The target is a calponin-homology (CH) domain-containing protein from Euteleostomi.

Target sequence: MNPEEQTVTWLISLGVLNSPKKNIADPEEFLKTSLKDGVVLCKLMDRLLPGSVQKYCQEPRSEPDCLANIREFLKGCTSLKIEGFEPEDLYTGENFGQILNTLLAVNFATQVGGDDLAVYGCLPDASCVCTRPWKCCT

Starting minibinder sequence: SEEDIIKLLQKLGFSNKNAISIIFIVRQAKKRGLNEKKIKRLYDFLRSFAPKNISDKKIKKILDLLLQ

Modelled complex:
Amino acid sequence: MNPEEQTVTWLISLGVLNSPKKNIADPEEFLKTSLKDGVVLCKLMDRLLPGSVQKYCQEPRSEPDCLANIREFLKGCTSLKIEGFEPEDLYTGENFGQILNTLLAVNFATQVGGDDLAVYGCLPDASCVCTRPWKCCT
Amino acid sequence: SEEDIIKLLQKLGFSNKNAISIIFIVRQAKKRGLNEKKIKRLYDFLRSFAPKNISDKKIKKILDLLLQ
Repeated sequence: MNPEEQTVTWLISLGVLNSPKKNIADPEEFLKTSLKDGVVLCKLMDRLLPGSVQKYCQEPRSEPDCLANIREFLKGCTSLKIEGFEPEDLYTGENFGQILNTLLAVNFATQVGGDDLAVYGCLPDASCVCTRPWKCCT
Repeated sequence: SEEDIIKLLQKLGFSNKNAISIIFIVRQAKKRGLNEKKIKRLYDFLRSFAPKNISDKKIKKILDLLLQ
């Protein structure tokens, strides 16, 4: 399974991304479209680090709203000591490899044992029932 | 250097994209500190991107090299 497919599966398993009714022909394009407005990313970060995203636009209607949401996600990445990416790159779909790398790093940092995972990853059962996200998502 | 490691991974059959992702993830994991659980997860991560013809023994050798 490639990184795009693993990321899609992970986000669906967390409930922050809706499962499409049909097979995903292009997981990268699905992610670009789904993540562009930053809403899924803010939901993800707040799910993994409760309280880390205090406010975001749930229905952004402009580029500034989308970029602001993406920046809220990136604040969480900074707290996890993860390099992140340029918000404009996600919005335009450029350099998407770095976006994927950032998401893989967030998954690794939050789904592996240790103090960071104790904040959220083990409880409640419905939120995170697995410490091996690559296997739990399939 | 990371460029040398990328070239080595490509010689072993990894795509350029996967080699870059592997190095990035290993670098992030080293920053946060390593333990047995994290090393096992890095092995599973490395195996998920490895060519199918590469043996588990070779994957372990690659991981040991990356963790130096």

All structures and all effects on binding described here came from computation, and none was measured in an experiment.

The first step made the replacement K38I in binder helix 3, where the lysine lay against target F108. Predicted affinity was essentially unchanged, and the starting design was kept. The variant could not be placed reliably on the target, so the isoleucine's contacts remained unknown.

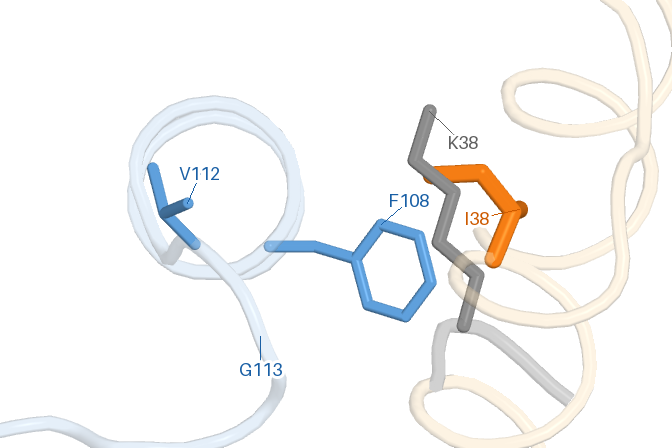
K38I near target F108, V112 and G113, with the old side chain in gray, the new one in orange and target residues in blue. Each close-up shows one of several predicted models, with close polar atoms joined by dashes; the text follows the consensus of the predictions, so the two can differ.

K40E reversed the charge of a helix 3 residue that had no consistent contact with the target. It was computed to be neutral and was not retained. The glutamate also made no lasting contact, which probably explains why the charge mattered little.

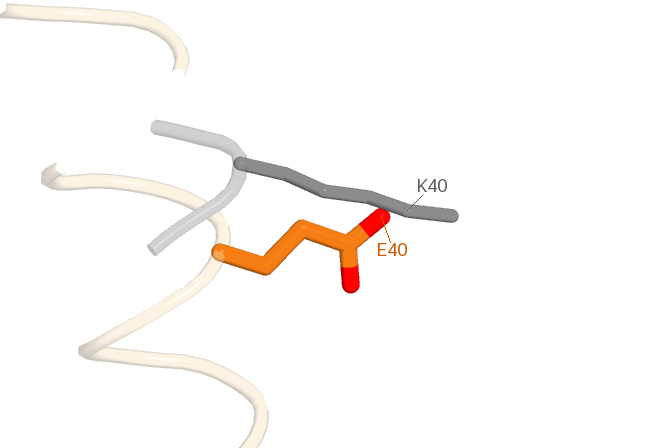
K40E, with no target residue close enough to be drawn.

R41H, D44W and F45M were introduced together in helix 3. Binder R41 had hydrogen-bonded to target N107 and the F108 backbone while resting against F108 and V112; D44 had no regular partner, and F45 grazed target L104. The combination was predicted to destabilize the complex and was discarded. No reliable binding geometry emerged. Losing the arginine's reach and hydrogen bonds is a plausible cause, although the three effects could not be separated.

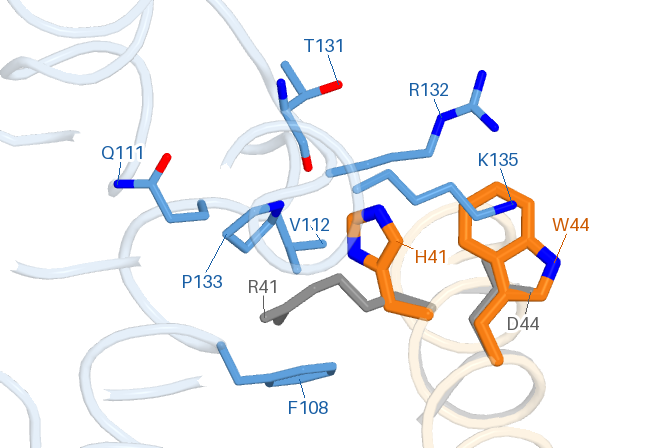
R41H and D44W, laid onto the earlier pose, near target F108, Q111, V112 and T131 to P133.

F49Y added a hydroxyl to a helix 3 ring that sat against target P3. Predicted affinity stayed about level, and the starting design remained the best so far. The binder shifted, the tyrosine only brushed target P3 and L104, and binder R41 lost its hydrogen bond to the F108 backbone. The hydroxyl apparently offered nothing useful to this nonpolar patch.

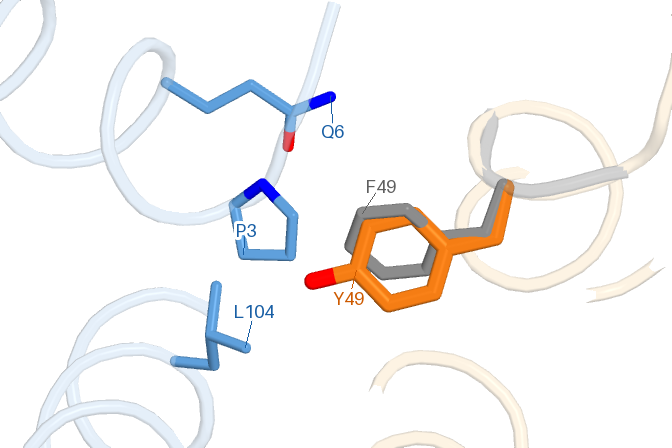
F49Y near target P3, Q6 and L104, with the old binder laid onto the new pose.

In helix 2, Q28D shortened a residue that contacted target A105 and made it acidic. The variant was neither a better nor a poorer predicted binder and was set aside. Its placement was too uncertain to show how the aspartate was accommodated.

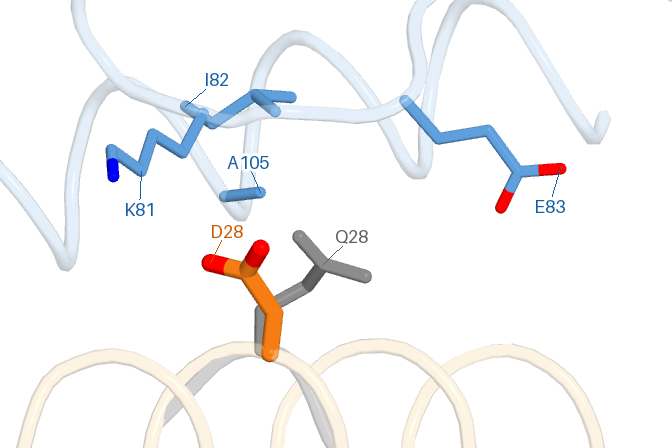
Q28D near target K81, I82, E83 and A105.

F45G removed the helix 3 ring that lightly touched target L104. Predicted affinity decreased, and the phenylalanine was kept. The variant had no dependable pose. So marginal a contact hardly explains the loss, but glycine favors helices poorly, and the ring may also have supported the binder's own fold.

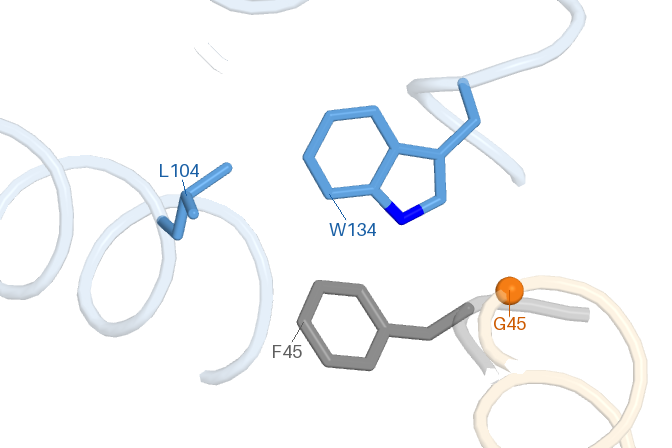
F45G, laid onto the earlier pose, near target L104 and W134.

The next step combined K17H and I25Y in helix 2 with K38I. Binder K17 had formed salt bridges with target E4 and E28, I25 had lain against L104 and A105, and K38 against F108. The set was computed to be unfavorable and was dropped. No trustworthy pose was obtained. Since K38I alone had been neutral, the likelier causes were the histidine, short and mostly uncharged, or the bulky tyrosine.

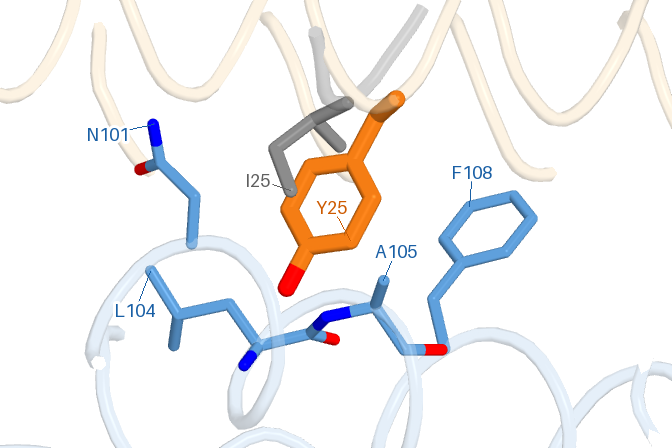
I25Y near target N101, L104, A105 and F108.

K17R, Q28V and K31R all lay in helix 2. Binder K17 had paired with target E4 and E28, Q28 had touched A105, and K31 had paired with E83. Together they were predicted to stabilize the complex, and this variant became the best design so far. Both arginines preserved the salt bridges, and R31 also lay along target K81 and hydrogen-bonded to its backbone. V28 contacted target I82 as well as A105. The gain probably came from adding nonpolar contact and a hydrogen bond while keeping the charge pairs, but no single replacement could be credited.

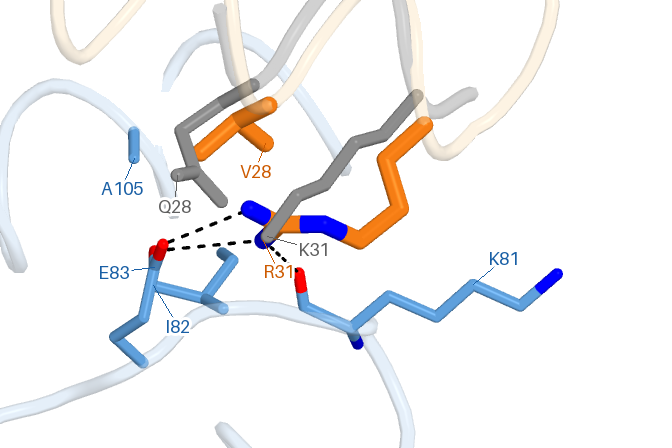
Q28V and K31R near target K81, I82, E83 and A105.

K38I and K40E were then tested together on this new background, where binder K38 only skimmed target F108 and Q111 and K40 had no stable partner. The pair made no appreciable difference to predicted affinity and was not adopted. In a shifted pose, I38 rested on target F108 and V112, while E40 remained unengaged. The added nonpolar contact evidently brought no net benefit.

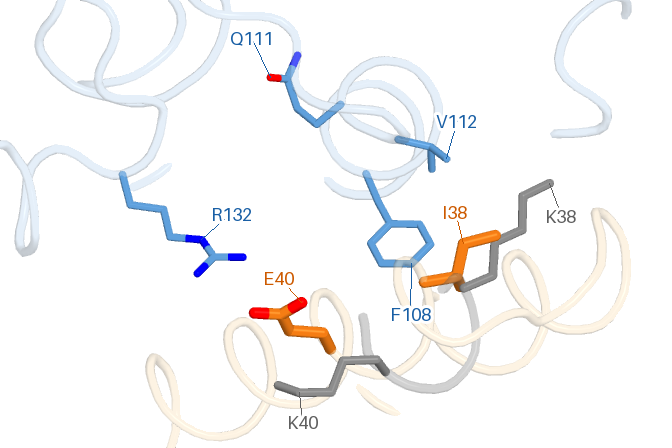
K38I and K40E near target F108, Q111, V112 and R132.

I20N, S21P and R32P altered helix 2. Binder I20 had grazed target N101, S21 had hydrogen-bonded to it, and R32 had bonded to the L80 backbone while contacting L80, K81 and A109. The result was a poorer predicted binder, which was rejected. The pose moved: N20 still grazed N101, P21 met L104, and P32 had no persistent contact. Binder R17 and F49 gained contacts, but V28 left A105 and R31 lost its salt bridge to E83. The prolines, which cannot donate backbone hydrogen bonds, probably distorted the helix as well as removing two polar interactions.

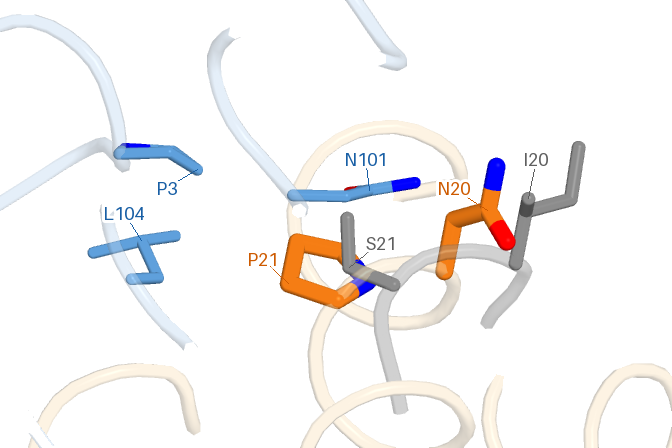
S21P and I20N near target P3, N101 and L104.

The following step joined N18S in helix 2, D44Y in helix 3 and K60L in helix 4. Binder N18 had just reached target P3, and neither D44 nor K60 had a consistent contact. Predicted affinity increased greatly, and all three were carried forward. S18 remained at the edge of P3, while Y44 lay against target V119 and L123, and L60 against W134. Binder R17 gained contacts with P3 and L100, and Y43 with L123. Exchanging two idle charges for side chains able to cover hydrophobic surface may explain the gain, though none of the three was tested alone.

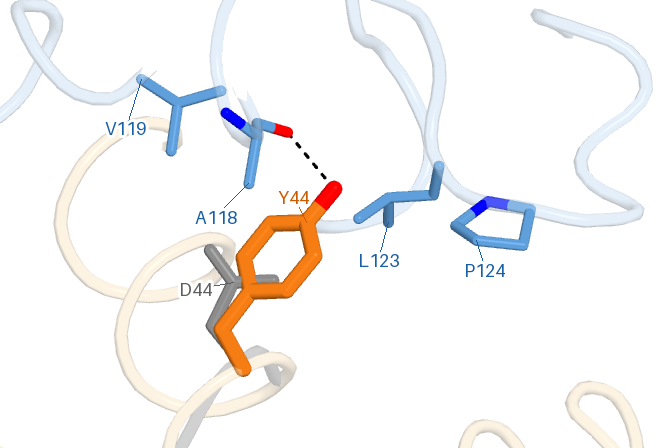
D44Y near target A118, V119, L123 and P124, with the old binder laid onto the new pose.

L65I changed a helix 4 residue with no regular target contact. The computed effect on binding was negligible, and leucine was kept. The isoleucine likewise stayed out of the interface, as expected for so conservative an exchange.

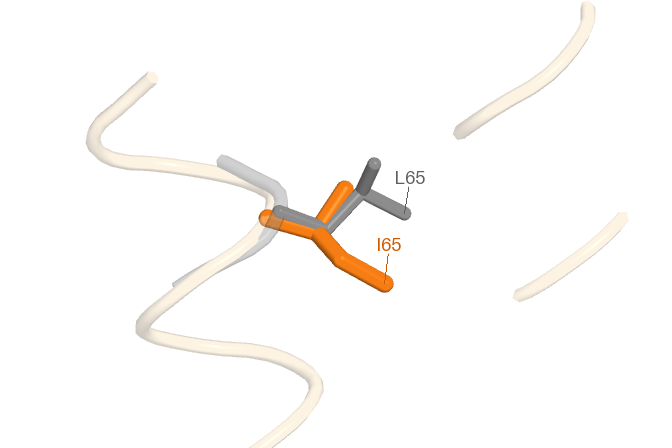
L65I, with no target residue near enough to be shown.

I25T placed a smaller, more polar residue in helix 2, where the isoleucine had contacted target L104, A105 and F108. It was computed to be favorable and entered the best design so far. The threonine kept only the F108 contact. Elsewhere, binder V28 gained contact with I82 and R41 a hydrogen bond to the F108 backbone, while Y43 and D56 lost contacts with target L123 and P124. A smaller side chain may have let its neighbors settle more closely, which would also fit the earlier decline in the set containing I25Y.

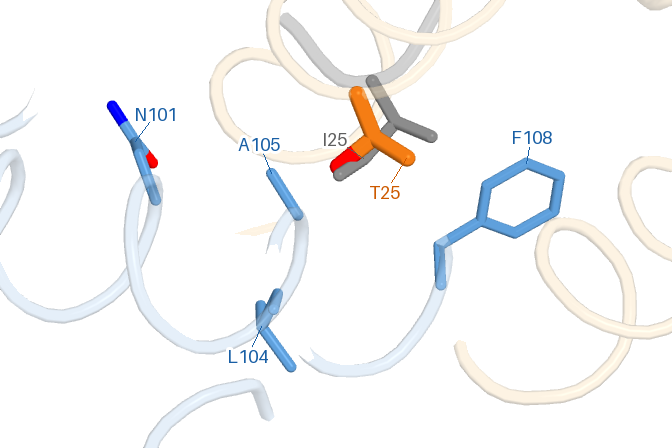
I25T near target N101, L104, A105 and F108.

R32Y replaced the helix 2 arginine that bonded to the target L80 backbone and lay against L80, K81 and A109. Predicted affinity decreased sharply, so the arginine stayed. The tyrosine kept the hydrogen bond and the L80 and A109 contacts, but both it and binder R31 lost their packing against K81, and binder F45 parted from F108. These changes seem modest for so large a drop; arginine's flexibility or charge may also have mattered.

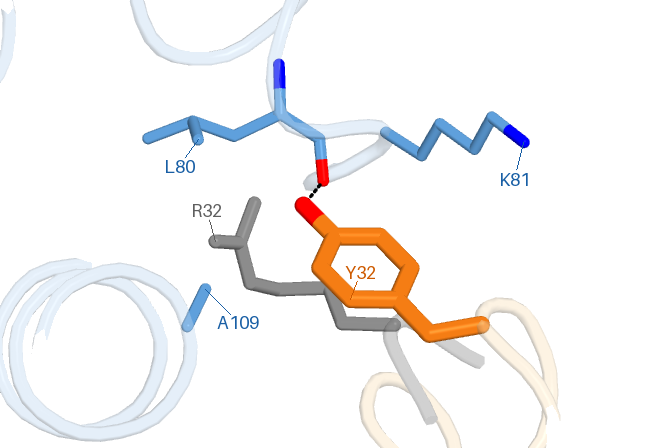
R32Y near target L80, K81 and A109.

K38W, R41Q and F49S were combined in helix 3. Binder K38 had brushed target F108, R41 had contacted F108 and Q111 and bonded to both backbones, and F49 had covered P3, Q6 and L104. This much poorer predicted binder was discarded. It could not be positioned with confidence, but shortening R41 and removing the F49 ring plausibly weakened two anchors at once. A contribution from the tryptophan could not be excluded.

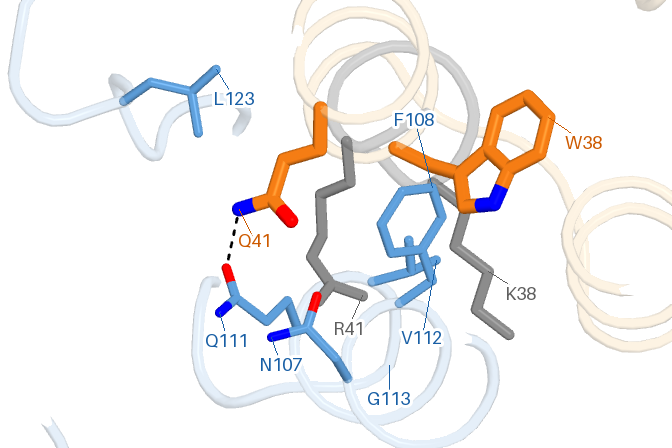
R41Q and K38W near target N107, F108, Q111, V112, G113 and L123.

I20N was next made alone, at the helix 2 position that grazed target N101. It was predicted to stabilize the complex and was retained. The asparagine made similarly slight contact, but the backbone of binder S21 gained a hydrogen bond to N101, while K40 lost a contact with target W134. The benefit was probably indirect, and it pointed to the prolines as the cause of the earlier decline involving I20N.

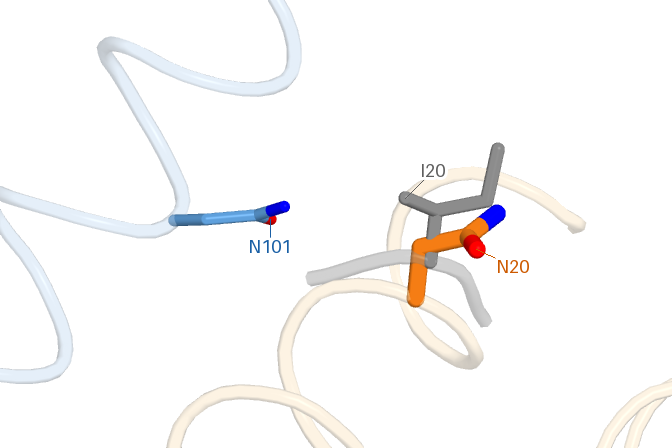
I20N beside target N101.

S21V in helix 2 was paired with K37R in helix 3. Binder S21 had bonded to target N101 through both side chain and backbone, whereas K37 had no lasting contact. Predicted affinity increased, and both were kept. V21 gave up the side-chain bond, retained the backbone bond and nestled against target P3, N101 and L104, although binder F45 lost contact with L104. R37 remained unengaged, so the valine's packing is the likelier explanation, but it was not isolated.

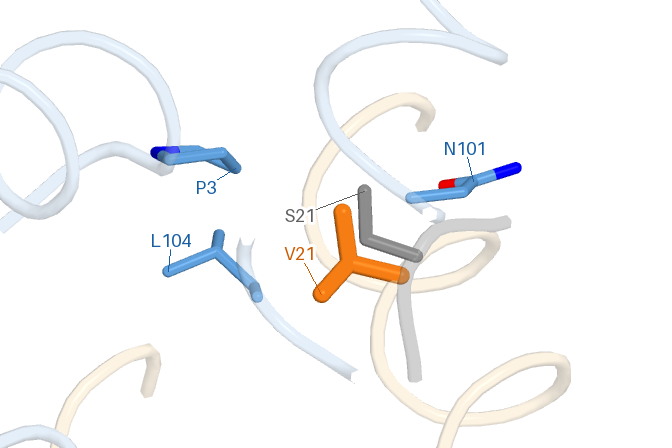
S21V near target P3, N101 and L104.

This variant was the best overall, a far better predicted binder than the start, with a confidently modelled interface.

Final sequence: SEEDIIKLLQKLGFSNRSANVIIFTVRVAKRRGLNERKIKRLYYFLRSFAPKNISDKKILKILDLLLQ

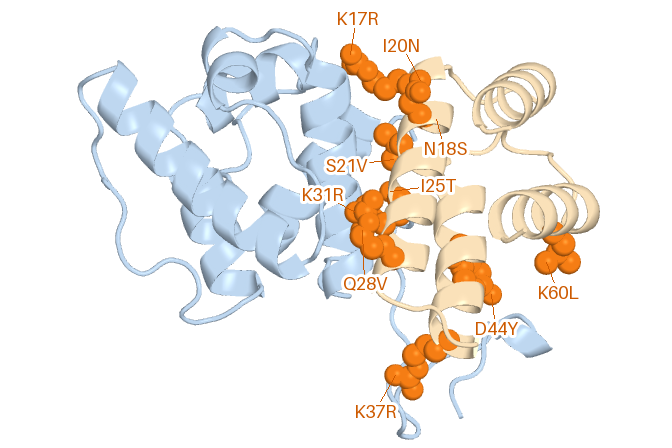
The final complex, with the target in pale blue, the binder in pale orange and side chains that differ from the start as orange spheres.

The predictions favored a binder that covers the target's nonpolar surface with helices 2 and 3 and holds its edges with arginines. Compact residues suited binder positions 21, 25 and 28: valine against target P3 and L104, threonine against F108, and valine against I82. Binder F24 covered target I82, E83, N101 and A105; A29, L42 and F45 surrounded F108; and F49 lay on P3, Q6 and L104, beside S48, which hydrogen-bonded to M1 and Q6. At the edges, binder R17 paired with target E4 and E28, R31 with E83, and R32 and R41 bonded to the L80 and F108 backbones. Asparagine was preferred to isoleucine at binder position 20. Y44 and L60 arrived with S18 in the largest gain, but their target contacts were not evident in the final model, so their role is less certain.

The predictions disfavored tyrosine at binder position 32 and glycine at 45. They also went against combinations that put prolines in helix 2, removed the positive charge at 17 while enlarging 25, or shortened R41, in one case along with loss of the F49 ring. The replacements K38I, K40E and L65I offered no predicted benefit.